Substitutions in a minibinder against a Bet v I/major latex protein domain

A proline in the middle of a glycine-rich loop is the landmark of this site. The target is a Bet v I/major latex protein domain-containing protein from Pentapetalae, and the binder is a helical design of 71 residues. Every structure and every effect on binding below is computed, and none is measured.

Target sequence: MRGSVSSDYSVEAPADAVWASYRGLELGHLVKNLLLQDSGTVEVLKGDGGVGTVLKATFAPGTPGPSYFIEKFTVMDDEARKKVTQTIEGGYLELGFKGYWLVFEVIEKDDTSAIIRSSVEYELDDEDAEKASLVNTGLVDAIASAIGNHVAERYKASKFKDNDN

Starting binder: MSEKKKFEDMTLEEMKERFKELVEKYGDRGGQFAAQDEYFGYTANITDEEREALFEFMKELMKERRERRKQ

The predicted pose of the binder on its target:
Amino acid sequence: MRGSVSSDYSVEAPADAVWASYRGLELGHLVKNLLLQDSGTVEVLKGDGGVGTVLKATFAPGTPGPSYFIEKFTVMDDEARKKVTQTIEGGYLELGFKGYWLVFEVIEKDDTSAIIRSSVEYELDDEDAEKASLVNTGLVDAIASAIGNHVAERYKASKFKDNDN
Amino acid sequence: MSEKKKFEDMTLEEMKERFKELVEKYGDRGGQFAAQDEYFGYTANITDEEREALFEFMKELMKERRERRKQ
């Protein structure tokens, strides 16, 4: 069976400003600095941020959940402002999931605001369908709020600086 | 939407009980995976001391459950 869960987070900043934080290698850098800090690391194993890039997330001892996961970028679409990563080792695959993907979309609302749509897509064998209830958007929501708030504050600051001129 | 507001209002003791519920429902590994995702969703609202206490509770619970399985 296949399934998906999604969550939207509104950001008071232009879609391109938000997308600049999600695209390529920038998201991993910001997640490490804004969300993980001492709780984990993000390491580039391969690639430069395009499709085929491979990252490893490792979590500090005592952190609940997987000790690591390795993901590959499968979509990096600057025009659609869409990024997809696929877990290829560790993470939810250790629980018997056959597929596990993070899908990030930055949707323009107007000139100065956007929505971050974060989805978790997964695949399970039918006899394992009850495991679908383990999947939630907590992590991708935490990413969206940390990144979105950071971008919104930077945008607001630059706008007030311009207005003072 | 309402799930995030719920977690923002949780006390440390409620977070400990939630972790225990997840582990009992989904098993030691599955419960910890689900708890990690929820944990990041609300940890900005607790102190470093509370975070350390939560981590220590989680470690001790997992150790206790492993020891029970060996009997």

The proline is target Pro64. In the starting model, the binder's third helix lies against its loop and reaches target Tyr92, Leu95 and Leu139, while the fourth helix also touches Pro64. Each step alters the parent sequence, meaning the best design so far.

Step 1. Problem: Is Q32W/D37I predicted to bind at least as well as the parent sequence? Solution: No, it falls short and has no reliable pose. In the parent's third helix, Gln32 rests on target Pro64, and Asp37 hydrogen-bonds to target Tyr92. Isoleucine cannot make that side-chain bond and tryptophan is much bulkier than glutamine, so either could be responsible.

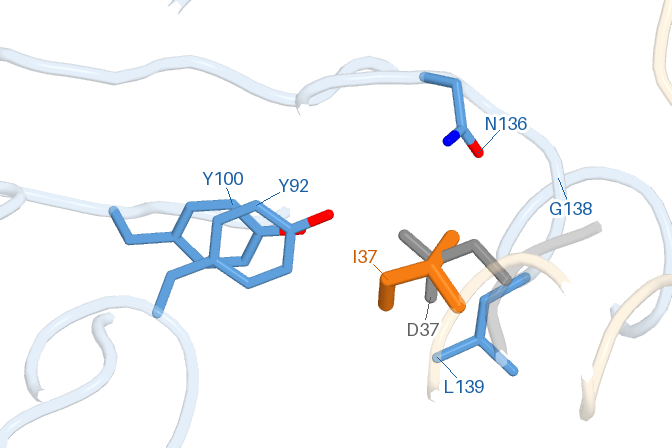
D37I near target Tyr92 and Leu139, with the old side chain gray, the new one orange and target residues blue. Throughout, dashed lines are the polar contacts of just the one model drawn; some don't hold up in repeat predictions, and the text doesn't count them.

Step 2. Problem: Does Q32L enhance predicted binding? Solution: No, it diminishes it. Leucine might seem a natural partner for target Pro64, yet the model no longer places the binder with confidence. The old contact alone does not explain why glutamine does better.

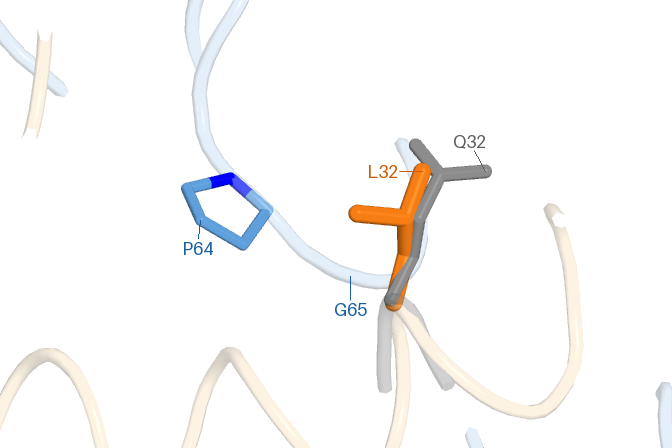
Q32L beside target Pro64 and Gly65.

Step 3. Problem: Does F33R raise, lower or preserve predicted binding? Solution: It lowers it, leaving the pose uncertain. Binder Phe33, in the third helix, nestles among target Gly65, Pro66, Gly91, Tyr92 and Leu95. This largely nonpolar patch probably suits a flat ring better than a flexible, charged chain.

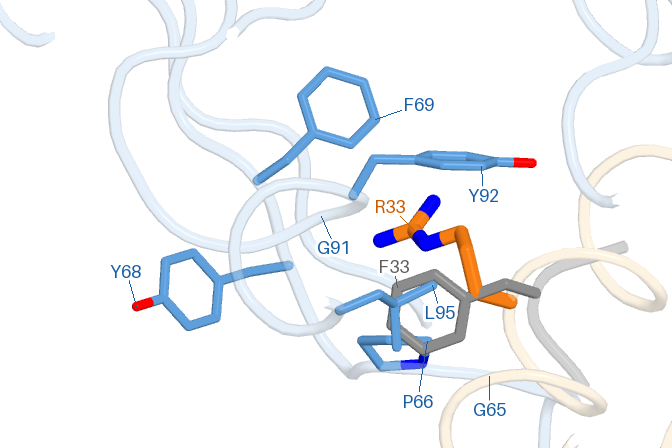
F33R among target Pro66, Tyr92 and Leu95.

Step 4. Problem: Does predicted binding go down after Q36F? Solution: No, it goes up, and Phe36 joins the parent sequence. Gln36, in the third helix, hydrogen-bonds to the backbone of target Pro64. Phenylalanine gives up that bond but still touches Pro64 and Pro66, and adds target Phe59 and Thr63. The wider nonpolar contact apparently outweighs the lost bond.

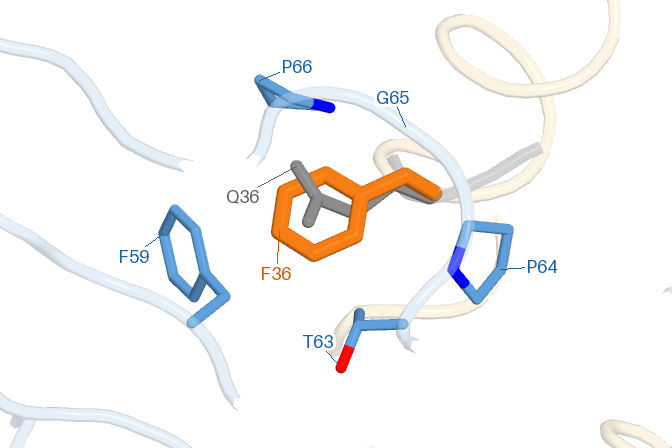
Q36F with target Phe59, Thr63, Pro64 and Pro66.

Step 5. Problem: Does R29T at least equal the parent sequence in predicted binding? Solution: No, it does worse, with no dependable pose. Arg29, early in the third helix, forms a salt bridge with target Glu94 and leans on target Leu95. Short, branched threonine may be unable to reach this surface.

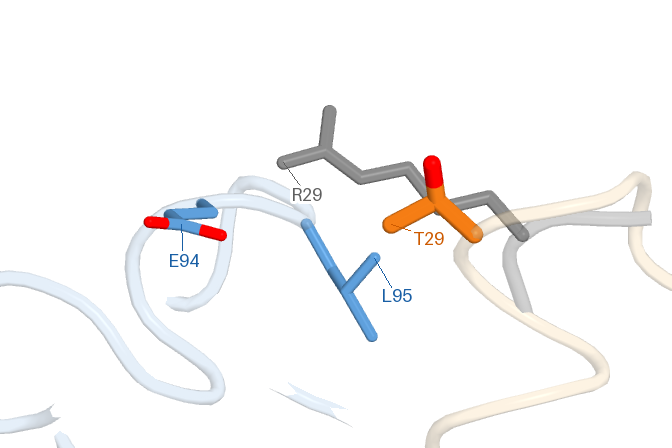
R29T near target Glu94 and Leu95.

Step 6. Problem: Is binding expected to strengthen with D37L/F40R? Solution: No, it is expected to weaken, and the placement becomes doubtful. The pair removes binder Asp37's hydrogen bond to target Tyr92 and puts a charge where binder Phe40 meets target Leu35, Leu36 and Leu139. Both changes look unfavorable, and their effects cannot be separated.

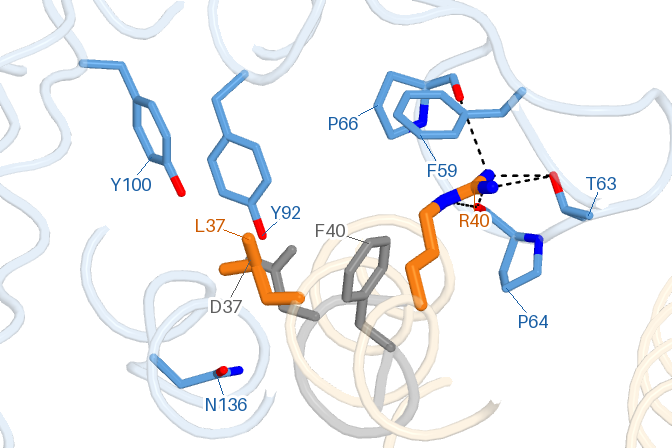
D37L/F40R near target Phe59, Pro66 and Tyr92.

Step 7. Problem: Is modelled binding higher, lower or unchanged with Q32Y? Solution: It is far lower, and no trustworthy pose emerges. A large, rigid ring may crowd the target's Pro64 loop where glutamine fits, though no modelled contact confirms this.

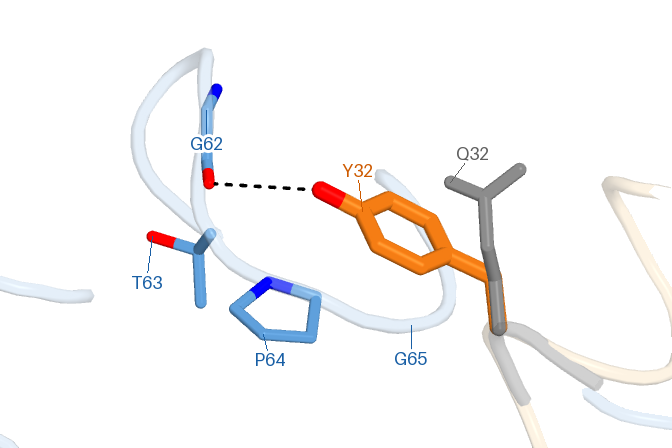
Q32Y beside target Gly62, Thr63, Pro64 and Gly65.

Step 8. Problem: Does predicted binding drop after Y26R? Solution: Yes, it drops, and the pose is unreliable. Tyr26, in the binder's second helix, lies against target Ser133 and Leu134 and hydrogen-bonds to the Ser133 backbone. Arginine presumably cannot reproduce that pairing of ring and hydroxyl.

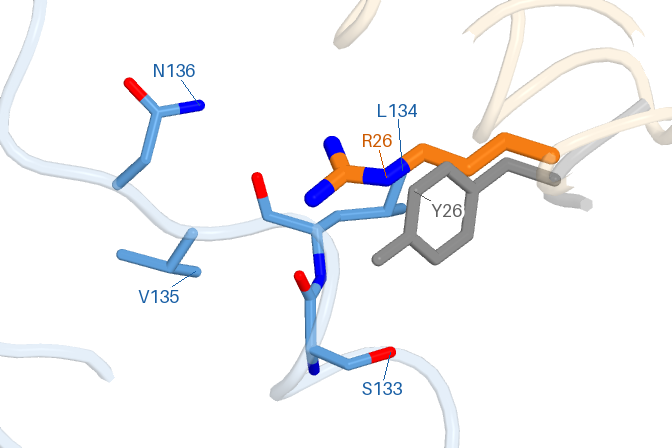
Y26R, with the variant laid onto the earlier design's pose, near target Ser133 and Leu134.

Step 9. Problem: Does Y26E measure up to the parent sequence in predicted binding? Solution: No, it falls short. Glu26 still touches target Leu134 but loses Ser133, hydrogen bond included. New contacts from binder Phe19 to target Pro64, and from binder Ala34 to target Leu134 and Asn136, do not appear to compensate.

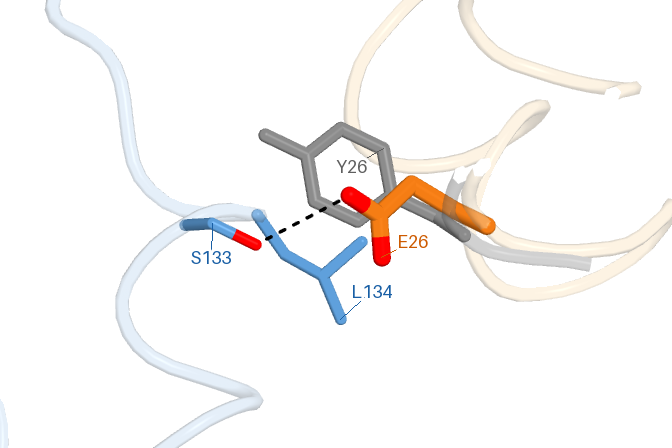
Y26E beside target Ser133 and Leu134.

Step 10. Problem: Is predicted binding enhanced by F55H? Solution: Yes, and His55 is carried forward. This fourth-helix position moves from target Pro64 to Gly62. Binder Ala35 replaces Gln32 against Pro64, while binder Phe36 reaches target Phe69 and binder Asp37 reaches target Asn136. A more polar side chain may suit the loop's exposed backbone.

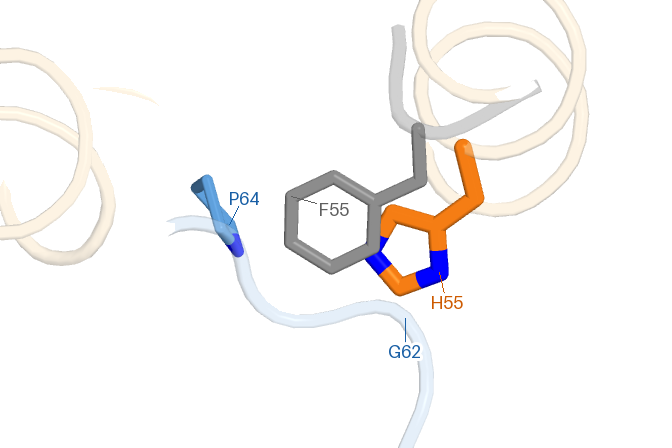
F55H near target Gly62 and Pro64.

Step 11. Problem: Will G41L/A44V raise, lower or preserve computed binding? Solution: It raises it, and both substitutions enter the parent sequence. In the third helix, Gly41 only grazes target Ala142, and Ala44 has no lasting contact. Leu41 meets target Leu35, Leu139, Ala142 and Ile143, while Val44 meets target Leu35 and Gln37. Added nonpolar packing may help, but neither substitution is tested alone.

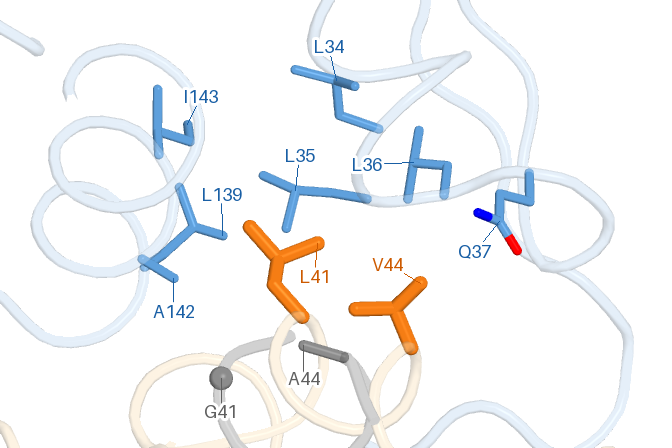
G41L/A44V, with the old binder laid onto the new pose, near target Leu35, Gln37, Leu139 and Ala142.

Step 12. Problem: Does modelled binding decline after F33Y/F36Q? Solution: Yes, steeply. Binder Tyr33 keeps phenylalanine's contacts and adds a hydrogen bond to target Glu94. Binder Gln36 regains its bond to the target Pro64 backbone but loses Phe59, Thr63, Pro66 and Leu139. Step 4 makes the missing ring the likelier cause, without clearing Tyr33.

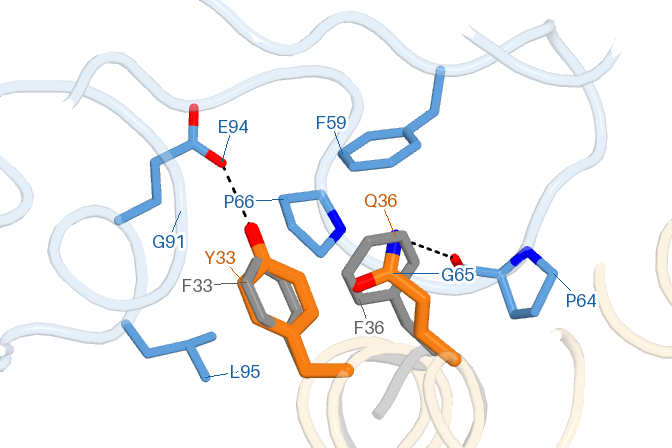
F33Y/F36Q with target Phe59, Pro64, Pro66 and Glu94.

Step 13. Problem: Is D37E/L41S expected to bind at least as well as the parent sequence? Solution: Yes, it surpasses it and becomes the new parent. Binder Glu37 keeps the hydrogen bond to target Tyr92, touches Asn136, and adds bonds to the backbone of Gly138 and Leu139. Binder Ser41 gives up leucine's packing and just brushes target Ala142, so that packing seems dispensable here. Elsewhere, binder Tyr39 gains target Thr63 and Pro64, and binder Arg29 leaves target Glu94. Glutamate's longer reach plausibly helps, though the credit belongs to the pair.

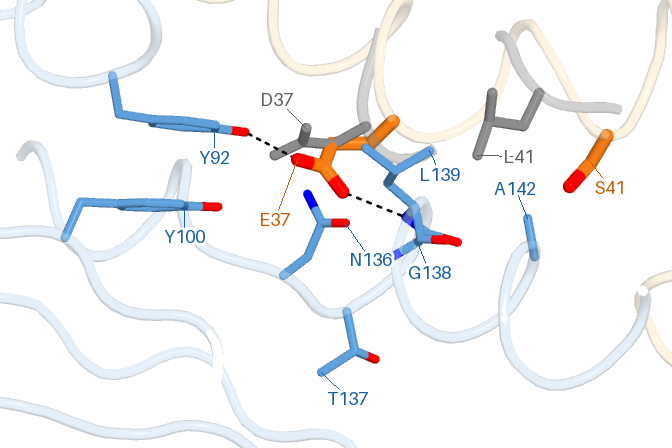
D37E/L41S near target Tyr92, Gly138, Leu139 and Ala142.

Step 14. Problem: Does K4F/F36R improve predicted binding? Solution: No, it greatly diminishes it. Position 4, in the binder's first helix, has no stable target contact in either model. Arg36 keeps target Gly65, Pro66 and Leu139 but loses Phe59, as does binder Phe40, and the backbone bond from binder Glu37 to Leu139 disappears. The contacts point to position 36, though it is not changed alone.

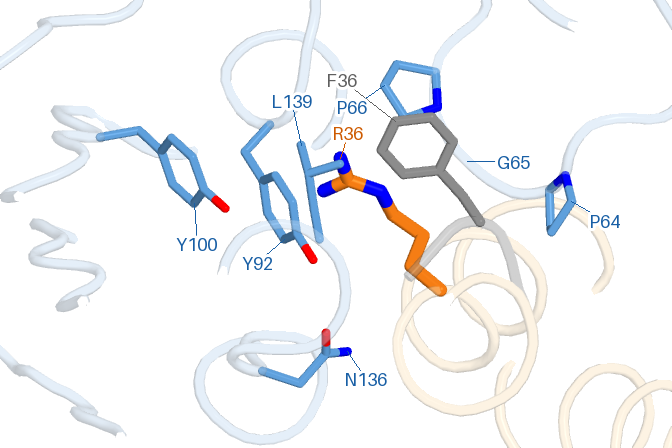
F36R among target Pro64, Gly65, Pro66 and Leu139.

Step 15. Problem: Does F36M raise, lower or preserve expected binding? Solution: It lowers it sharply. Methionine lies along target Pro64, Gly65 and Pro66 but misses Phe59 and Leu139, and binder Glu37 again loses its backbone-to-backbone bond with Leu139. Being nonpolar is apparently not enough, and the ring's shape seems to matter.

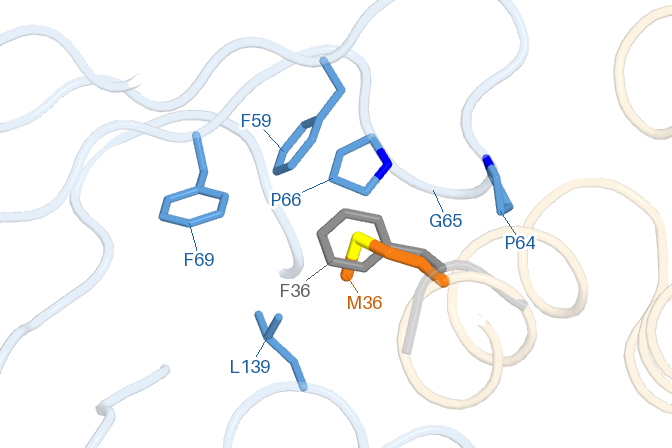
F36M with target Phe59, Pro64, Pro66 and Leu139.

Step 16. Problem: Does predicted binding fall after H55R? Solution: No, it rises, and Arg55 is kept. His55 touches only target Gly62. Arginine extends along target Ala60, Gly62 and Thr63, forms a salt bridge with Asp38 and hydrogen-bonds to Ser39. Binder Tyr39 also gains a bond to target Ser39. Length and positive charge seem to suit this polar, acidic edge.

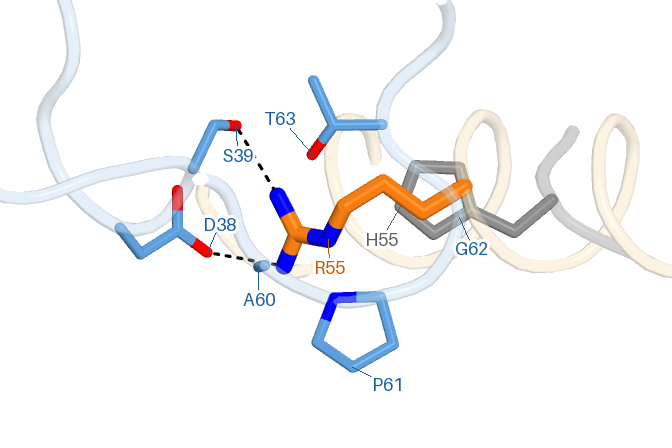
H55R with target Asp38, Ser39, Ala60 and Gly62.

Step 17. Problem: Can Q32M/F36I match the parent sequence in modelled binding? Solution: No, it falls below it. Binder Met32 retains the backbone bond to target Gly65 and adds contact with Pro64. Binder Ile36 keeps target Gly65 and Leu139 but loses Phe59, Pro64 and Pro66, while binder Glu37 loses its bonds to target Tyr92 and Gly138. Losing the ring fits the earlier results, but methionine may contribute.

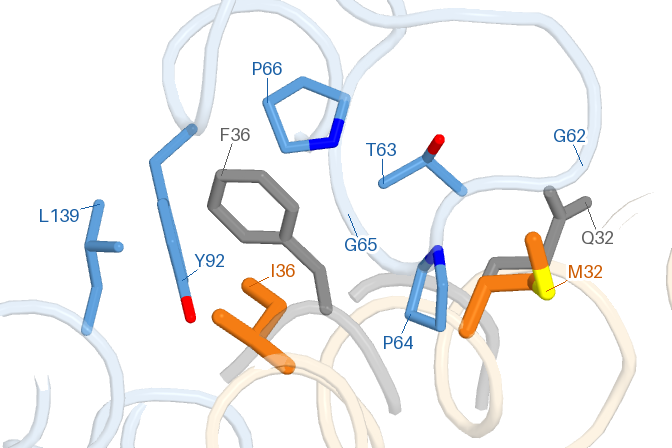
Q32M/F36I near target Pro64, Gly65, Pro66 and Leu139.

Step 18. Problem: Does R29H strengthen predicted binding? Solution: No, it is essentially unaltered, and the parent keeps Arg29. Both side chains rest on target Leu95, and arginine no longer pairs with target Glu94 in this parent. Reaching Leu95 may therefore matter more than charge.

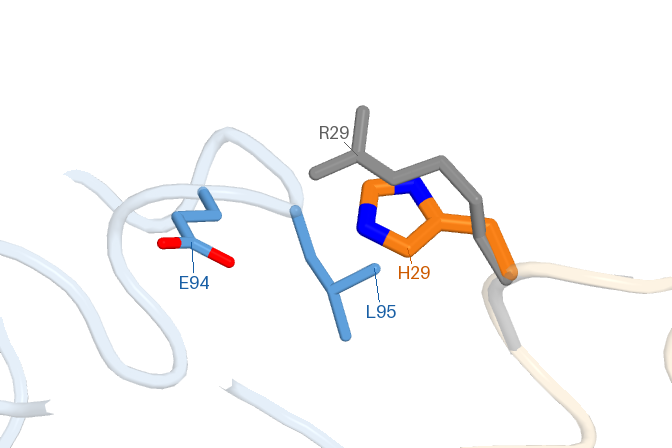
R29H near target Glu94 and Leu95.

Step 19. Problem: Is computed binding raised, lowered or preserved by V44Y? Solution: It is preserved, and Val44 stays. Both residues hydrogen-bond through their backbone to target Gln37, which needs no particular side chain. Tyrosine adds contact with target Leu35 to no evident benefit.

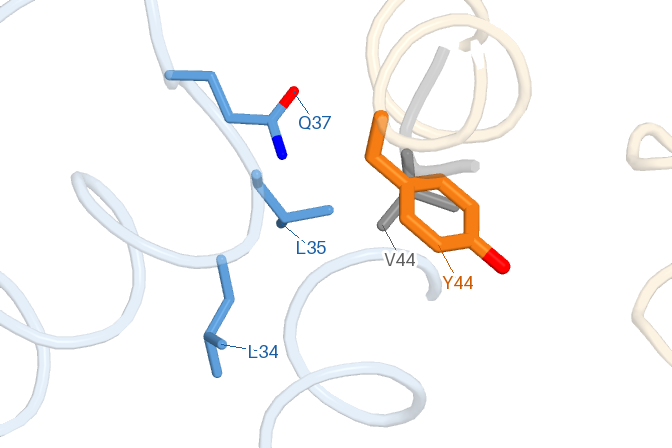
V44Y beside target Leu34, Leu35 and Gln37.

The best design overall comes from step 16 and carries Q36F/D37E/G41S/A44V/F55R relative to the start. Its predicted binding is far better than the starting binder's, and its interface is modelled with confidence.

Final binder: MSEKKKFEDMTLEEMKERFKELVEKYGDRGGQFAAFEEYFSYTVNITDEEREALREFMKELMKERRERRKQ

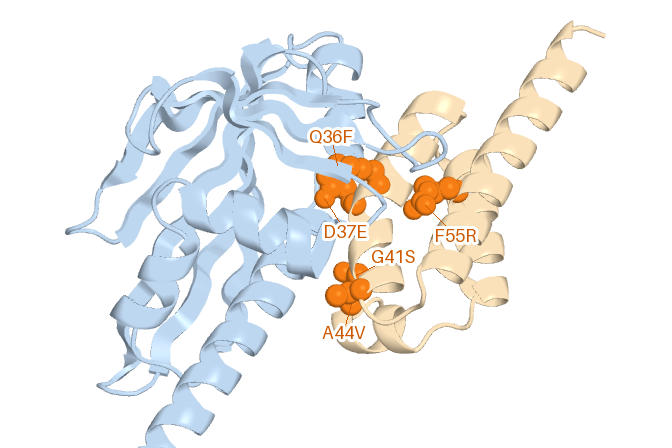
The whole final complex, with the target pale blue, the binder pale orange and side chains that differ from the start as orange spheres.

For this target, the predictions favor an aromatic core on the binder's third helix. Phe36 has the strongest support, spanning target Phe59, the Pro64 loop and Leu139. Phe33 covers target Pro66, Tyr92 and Leu95, and Phe40, changed only within a pair, covers target Leu35, Leu36, Phe59 and Leu139.

Around that core, they favor polar side chains with reach: Glu37 toward target Tyr92 and the Gly138 and Leu139 backbone, and Arg55 toward target Asp38 and Ser39. Binder position 26 does best with tyrosine against target Leu134, and position 32 with glutamine. There is more freedom at 29, which accepts arginine or histidine, and at 44, which accepts valine or tyrosine, while serine suffices at 41 alongside Glu37.

The predictions argue against losing the ring at binder position 36, charged residues at 26, arginine at 33, threonine at 29, and leucine or tyrosine at 32. On the weaker evidence of paired substitutions, they also disfavor nonpolar residues at 37 and arginine at 40.